User: What surface of the target, the 5-carboxymethyl-2-hydroxymuconate Delta-isomerase from Thiomicrorhabdus, does this 63-residue minibinder cover?

Advisor: The modelled site spans parts of two helices and their neighbouring loops, with a mix of nonpolar, polar and charged side chains. All structures and binding outcomes here are computed predictions, not measurements.

User: The target sequence is: MPHIILEYSQDTIPDNVVKTMVSSAYDAVKSTGLFDEANLKVRAHPVTHYQLGLLDCGFIHVMCRIHSGKTDEQKRLLTQTVLKNLEGLFKGSVVITVEVVDMDKSTYAKALVSGES

The starting binder is: SEVEKLFSDINATPEEKAEAIRQGRKPAEEAAREHGGEAGEAMAYYYYYFYYNRLRRRLRRRQ

A model of the two together, with the target as the first chain:
């Protein structure tokens, strides 16, 4: 279930960094113990057009889409852990924001379409 | 090198390029040590890329 989606400034974060960024977010979410790792899905989308108020730097915005029902404390653990891991990776000059978005559990669907023998 | 290639496309003085590379070197080396391997290489390149962009933006403002 959890879908972790990173949007990032393409002009300031080169492609070879994105794989490391995705891994860092994956590890952060896994380390919270809030989810079954088998359900954890992480991806990144480049953003080519953006403005950050008065800031002249890059950005990474993380949307943690999770089933509804986690407490505020659990949600804070999730956002703070993801933020901390990404901060450890980038030593300045990027604005990092992390949010939680509740998904309606009753309308969520998932299937593994497998050719495994 | 990828860093030399990165700075080759910018219309700056050799001194300005050298200063940007100097500013990026310490955080790039720290990142390489801290993360190691492929991740360390990626983050090292990121810091050179960061100072390249700062120099490029300064050059635009001189117009």
């Amino acid at each position: 279930m959890p879908h972790i989606i990173l949007e990032y400034s393409q002009d300031t974060i080169p492609d070879n960094v994105v794989k490391t960024m995705v891994s860092s977010a994956y590890d952060a979410v896994k380390s919270t113990g809030l989810f079954d790792e088998a359900n954890l899905k992480v991806r990144a989308h480049p953003v080519t057009h953006y403005q950050l108020g008065l800031l002249d730097c890059g950005f990474i915005h993380v949307m943690c889409r999770i089933h509804s029902g986690k407490t505020d404390e659990q949600k804070r653990l999730l956002t703070q852990t993801v933020l901390k891991n990404l901060e450890g990776l980038f030593k300045g000059s990027v604005v990092i924001t992390v949010e939680v978005v509740d998904m309606d559990k009753s309308t969520y669907a998932k299937a593994l379409v497998s050719g495994e023998s | 090198s990828e860093v030399e290639k990165l700075f080759s496309d910018i219309n700056a003085t050799p001194e300005e390029k050298a200063e940007a590379i100097r500013q990026g070197r310490k955080p790039a080396e720290e990142a390489a040590r801290e993360h190691g391997g492929e991740a360390g290489e990626a983050m090292a390149y990121y810091y050179y890329y960061f100072y390249y962009n700062r120099l490029r933006r300064r050059l635009r403002r001189r117009q």

Give a verdict on E to N at position 34 of the binder: tighter, looser, or the same binding?

Advisor: About the same, as predicted. The edit swaps an acid in the binder's second helix for a shorter, neutral amide. Neither the starting design nor this mutant settles reliably on the target, so there are no contacts to compare. The start remains the best design so far.

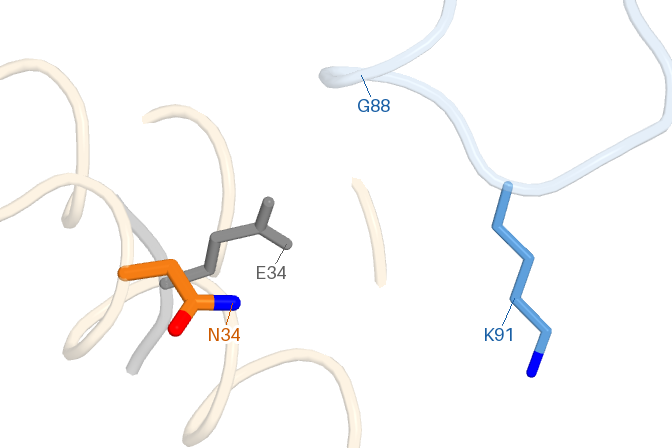
E to N at position 34, with the old side chain in gray, the new one in orange and target G88 and K91 in blue. Throughout, dashed lines are the polar contacts of just the one model drawn; some don't hold up in repeat predictions, and the text doesn't count them.

User: With E to Q at position 34, would the complex be more or less stable?

Advisor: About equally stable in the model. Q keeps the length of E while dropping its charge, but the binder's placement stays uncertain, and the edit is set aside.

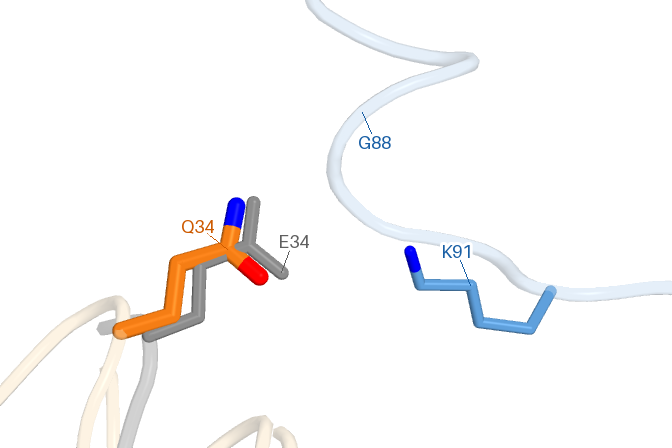
E to Q at position 34, shown with target G88 and K91.

User: Is M to L at position 43 beneficial, detrimental, or neutral?

Advisor: It is predicted to be detrimental. This position in the binder's third helix stays hydrophobic, but trades a flexible chain for a shorter, branched one. Shape may matter here, though neither version docks clearly enough to show how. M43 stays.

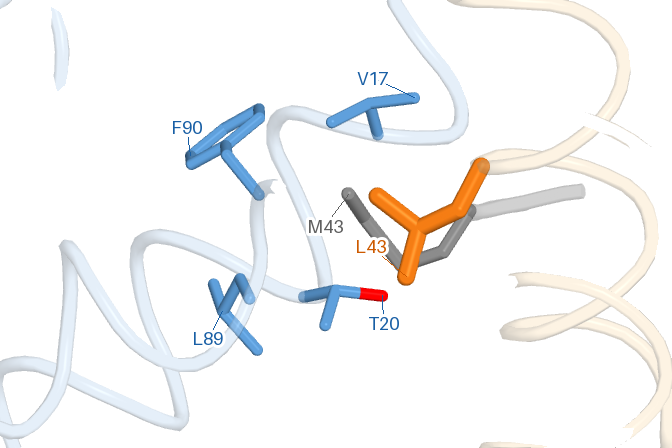
M to L at position 43, shown with target V17, T20, L89 and F90.

User: In which direction does E to R at position 34 push binding?

Advisor: Nowhere; predicted binding stays about level. The long, positive R34 grazes target G88, whereas E34 has no dependable placement. So light a touch apparently adds little, and the binder keeps E34.

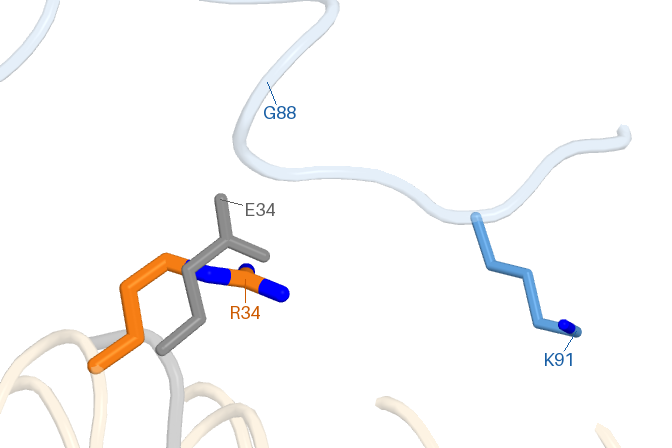
E to R at position 34, shown with target G88 and K91.

User: Is Y to W at position 45 worth synthesizing if I want tighter binding?

Advisor: No, it is expected to bind worse. W puts a larger ring system on the third helix and removes the hydroxyl. With the binding arrangement unresolved before and after, contacts cannot explain the loss. Y45 is retained.

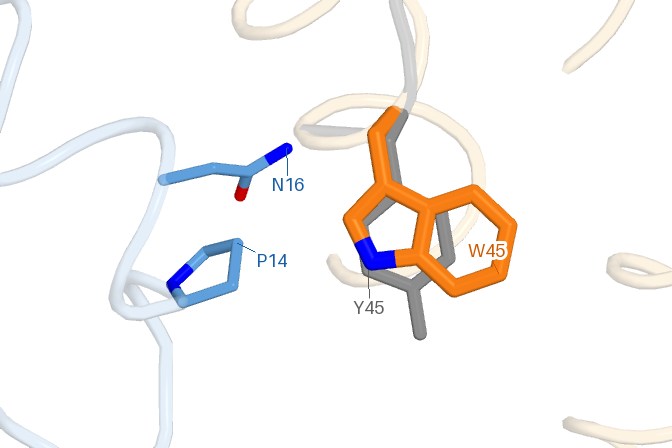
Y to W at position 45, shown with target P14 and N16.

User: Tighter, looser, or the same for Y to F at position 49?

Advisor: Looser, by prediction. Only a hydroxyl is removed from this third-helix residue, which suggests that the group is useful. Neither design is placed well enough to identify a partner for it, and Y49 stays.

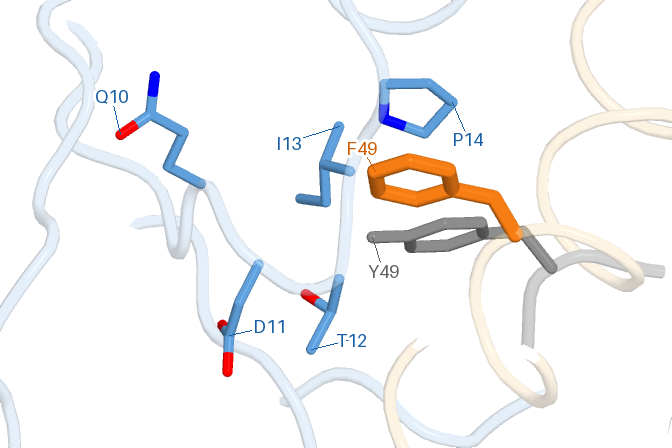
Y to F at position 49, shown with target D11, T12, I13 and P14.

User: Would M to R at position 43 make the complex more or less stable?

Advisor: Less stable, the model suggests. A long, positively charged side chain replaces a nonpolar one, and the binder still finds no definite position. Contacts offer no explanation, and the edit is dropped.

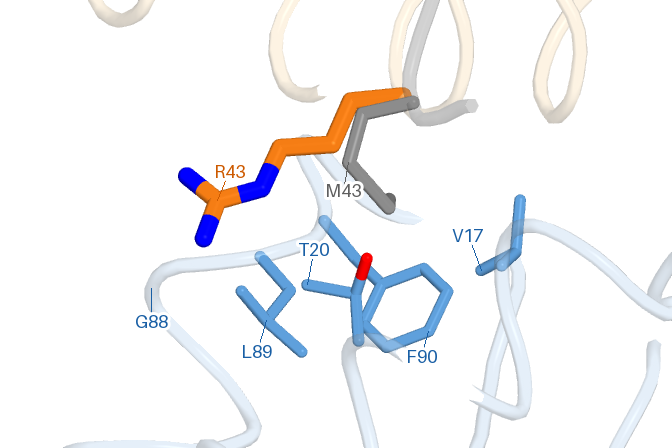
M to R at position 43, shown with target V17, T20, L89 and F90.

User: Which label fits Y to L at position 47: beneficial, detrimental, or neutral?

Advisor: Detrimental, as computed. This third-helix position loses both its aromatic ring and its hydroxyl. Either loss might matter, and without a trustworthy complex they cannot be told apart. The start is still the best design so far.

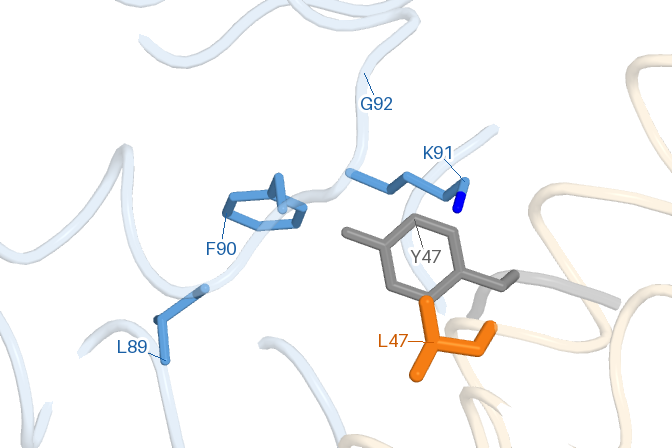
Y to L at position 47, shown with target L89, F90, K91 and G92.

User: Which way does F to L at position 50 move binding?

Advisor: Upward, in the prediction. With F50 the binder has no settled position, but with L50 it docks, and this third-helix residue rests against target S93. A smaller, nonaromatic side chain may let the helix sit closer to that loop. This mutant becomes the best design so far.

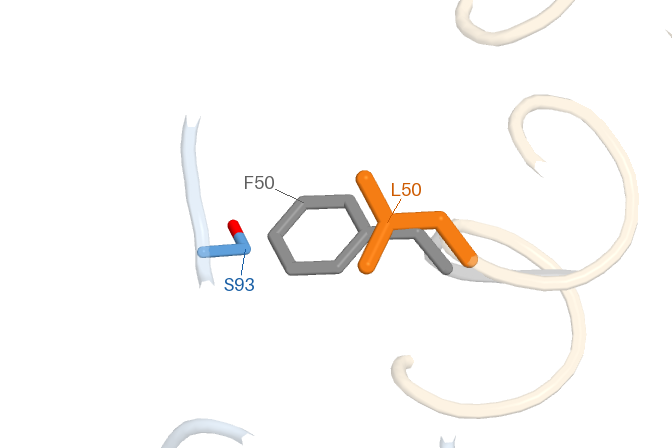
F to L at position 50, shown with target S93.

User: On that background, is M to K at position 43 worth making?

Advisor: No, it is predicted to bind far worse. Binder M43 nestles against target V17, T20, L89 and F90, a largely hydrophobic patch, while the K43 mutant loses its defined placement. Burying a charge there is probably costly, which would also fit the earlier result with R. M43 stays.

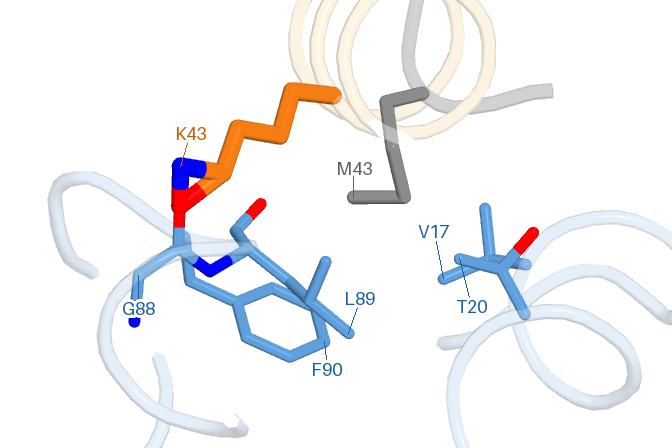
M to K at position 43, shown with target V17, T20, L89 and F90.

User: What is the verdict on L to Y at position 50?

Advisor: Looser binding is expected. The binder's L50 lies against target S93, and putting Y there leaves the docking uncertain again. Since F and Y both fare worse than L, an aromatic ring seems too bulky or too rigid for this spot. L50 is kept.

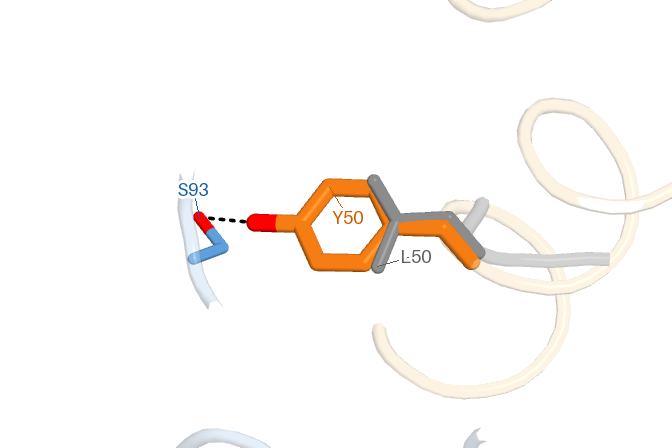
L to Y at position 50, shown with target S93.

User: With L50 present, does E to Q at position 34 make the complex more or less stable?

Advisor: About equally stable, as modelled. Binder E34 forms a salt bridge with target K91, and Q34 makes a hydrogen bond to the same residue. The neutral amide appears to be an adequate substitute for the charge pair, but with no gain, E34 stays.

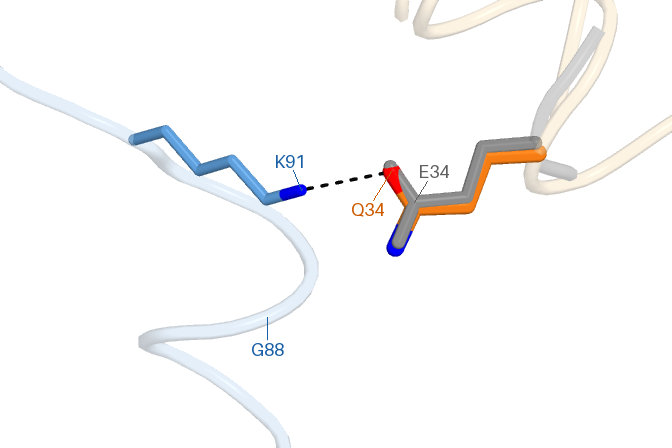
E to Q at position 34 in the L50 design, shown with target G88 and K91.

User: Would you call M to H at position 43 beneficial, detrimental, or neutral?

Advisor: Strongly detrimental in the prediction. The fit of M43 against target V17, T20, L89 and F90 gives way to a complex with no clear arrangement. A rigid, polar ring probably cannot follow that greasy surface as M does. The edit is discarded.

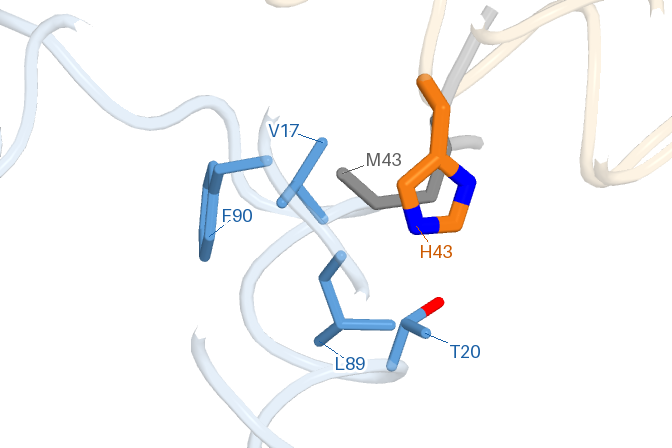
M to H at position 43, shown with target V17, T20, L89 and F90.

User: Where does Y to W at position 47 send binding?

Advisor: Sharply upward, according to the model. Binder Y47 hydrogen-bonds to the backbone of target L89 and K91, whereas W47 lies against target F90, K91 and S93. Target S93 also changes partners, losing a hydrogen bond from binder R54 and gaining both a hydrogen bond and packing from binder Y46.

Broad aromatic contact seems to be worth more here than the old backbone bonds, consistent with the smaller L faring poorly, though the rearrangement may contribute. The best design so far now carries W47 and L50.

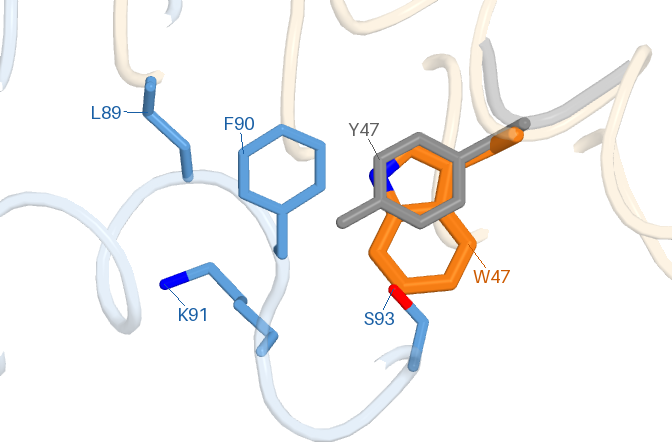
Y to W at position 47, shown with target L89, F90, K91 and S93.

User: Should I synthesize M to V at position 43 for tighter binding?

Advisor: No, its predicted binding is far worse. M43 contacts target V17, T20, L89 and F90, but with V43 the binder cannot be placed reliably. V is short, branched and less suited to helices. Together with the L result, this suggests that the patch needs the reach and flexibility of M as well as its nonpolar character. M43 stays.

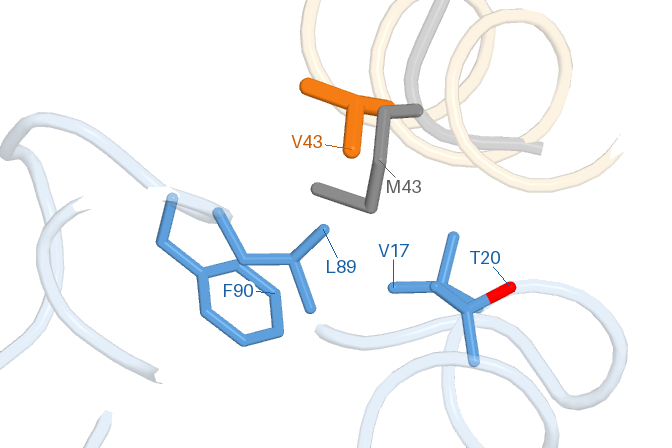
M to V at position 43, shown with target V17, T20, L89 and F90.

User: Is binding tighter, looser, or the same with A to Q at position 42?

Advisor: Much looser, as computed. A42, in the binder's third helix, only brushes target N16, V17 and T20. Q42 presses against N16 and hydrogen-bonds to its backbone and to T20. Those added contacts do not explain the loss; perhaps the larger side chain crowds a place where the helices need to approach closely. A42 is retained.

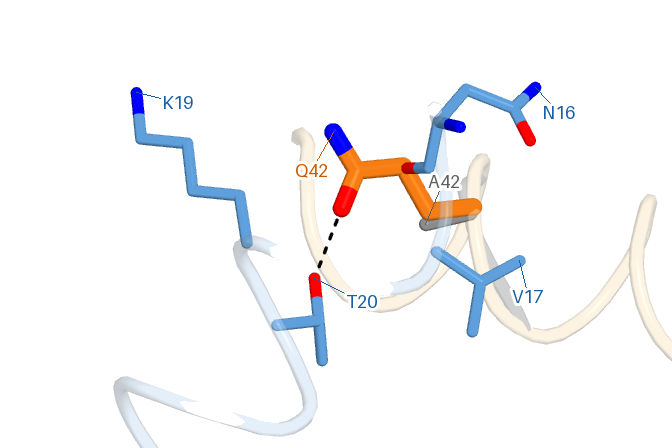
A to Q at position 42, shown with target N16, V17, K19 and T20.

User: Is the complex more or less stable with Y to F at position 46?

Advisor: Its predicted stability is about the same. On the binder's third helix, both rings sit against target V17, F90 and S93, and F46 gives up only the hydrogen bond to S93. The ring therefore seems to do most of the work. With nothing gained, Y46 stays.

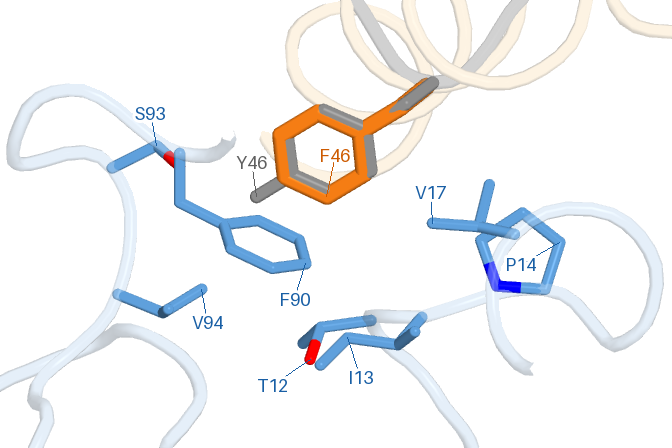
Y to F at position 46, shown with target V17, F90 and S93.

User: How would you label N to R at position 53?

Advisor: Neutral, by prediction. N53, farther along the binder's third helix, hydrogen-bonds to the backbone of target D11. R53 keeps that bond and adds packing and a salt bridge with D11, but binder R57 loses its own salt bridge to that residue. One charge pair seems simply to replace another, and the edit is not carried forward.

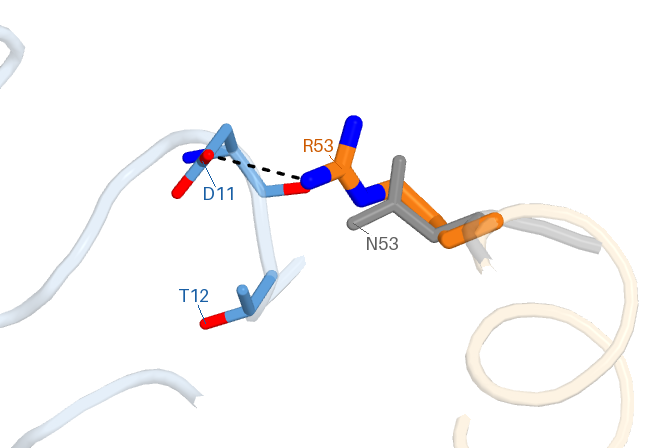
N to R at position 53, shown with target D11 and T12.

User: In which direction does N to Y at position 53 push binding?

Advisor: Upward, in the model. In place of the backbone bond from N53, Y53 hydrogen-bonds to target D11 and lays its ring against D11 and T12. Binder R57 again loses its salt bridge with D11. Covering more of this loop while keeping a polar contact plausibly outweighs that loss. This mutant becomes the best design so far.

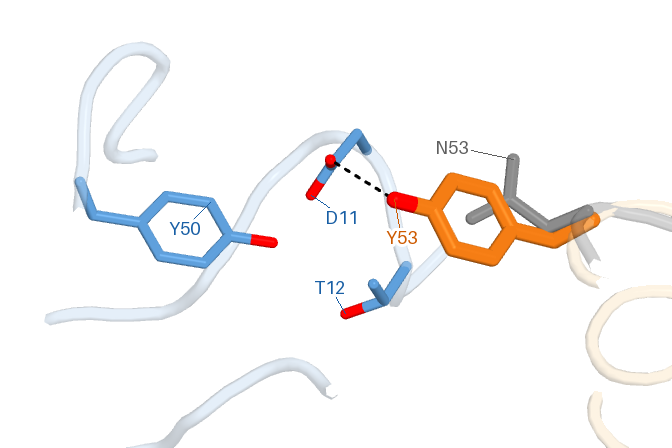
N to Y at position 53, shown with target D11, T12 and Y50.

User: Which design is best overall?

Advisor: The one combining Y to W at position 47, F to L at position 50 and N to Y at position 53. It has a confidently modelled interface and is predicted to bind far better than the start.

Its sequence is: SEVEKLFSDINATPEEKAEAIRQGRKPAEEAAREHGGEAGEAMAYYWYYLYYYRLRRRLRRRQ

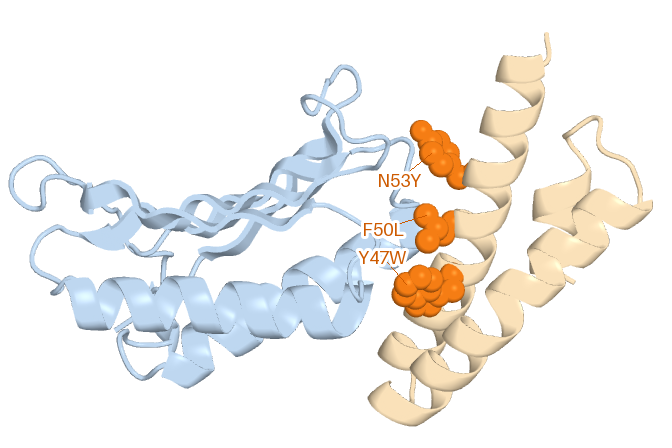
The whole final complex, with the target in pale blue, the binder in pale orange and the side chains that differ from the start as orange spheres.

User: What does this target want from a binder?

Advisor: The predictions favor a nonpolar and aromatic core on the binder's third helix. Position 43 prefers flexible M against target V17, T20, L89 and F90. Position 47 favors a broad W against target F90, K91 and S93, and position 46 accepts Y or F beside target V17, F90 and S93.

Binder tyrosines cover the neighbouring loop. Y45 meets target P14 and N16, and Y53 engages target D11 and T12. Y49 rests on target T12 and P14 and hydrogen-bonds to the backbone of D11, which may explain its advantage over F.

Around that core, binder H35 touches target L89, binder R57 and R61 pair with target D56, and position 34 can meet target K91 with either E or Q.

The predictions argue against charged, polar or branched replacements at 43, against L at 47 and against W at 45. They also favor leaving room beside the core, with small A rather than Q at 42, and L rather than an aromatic ring at 50.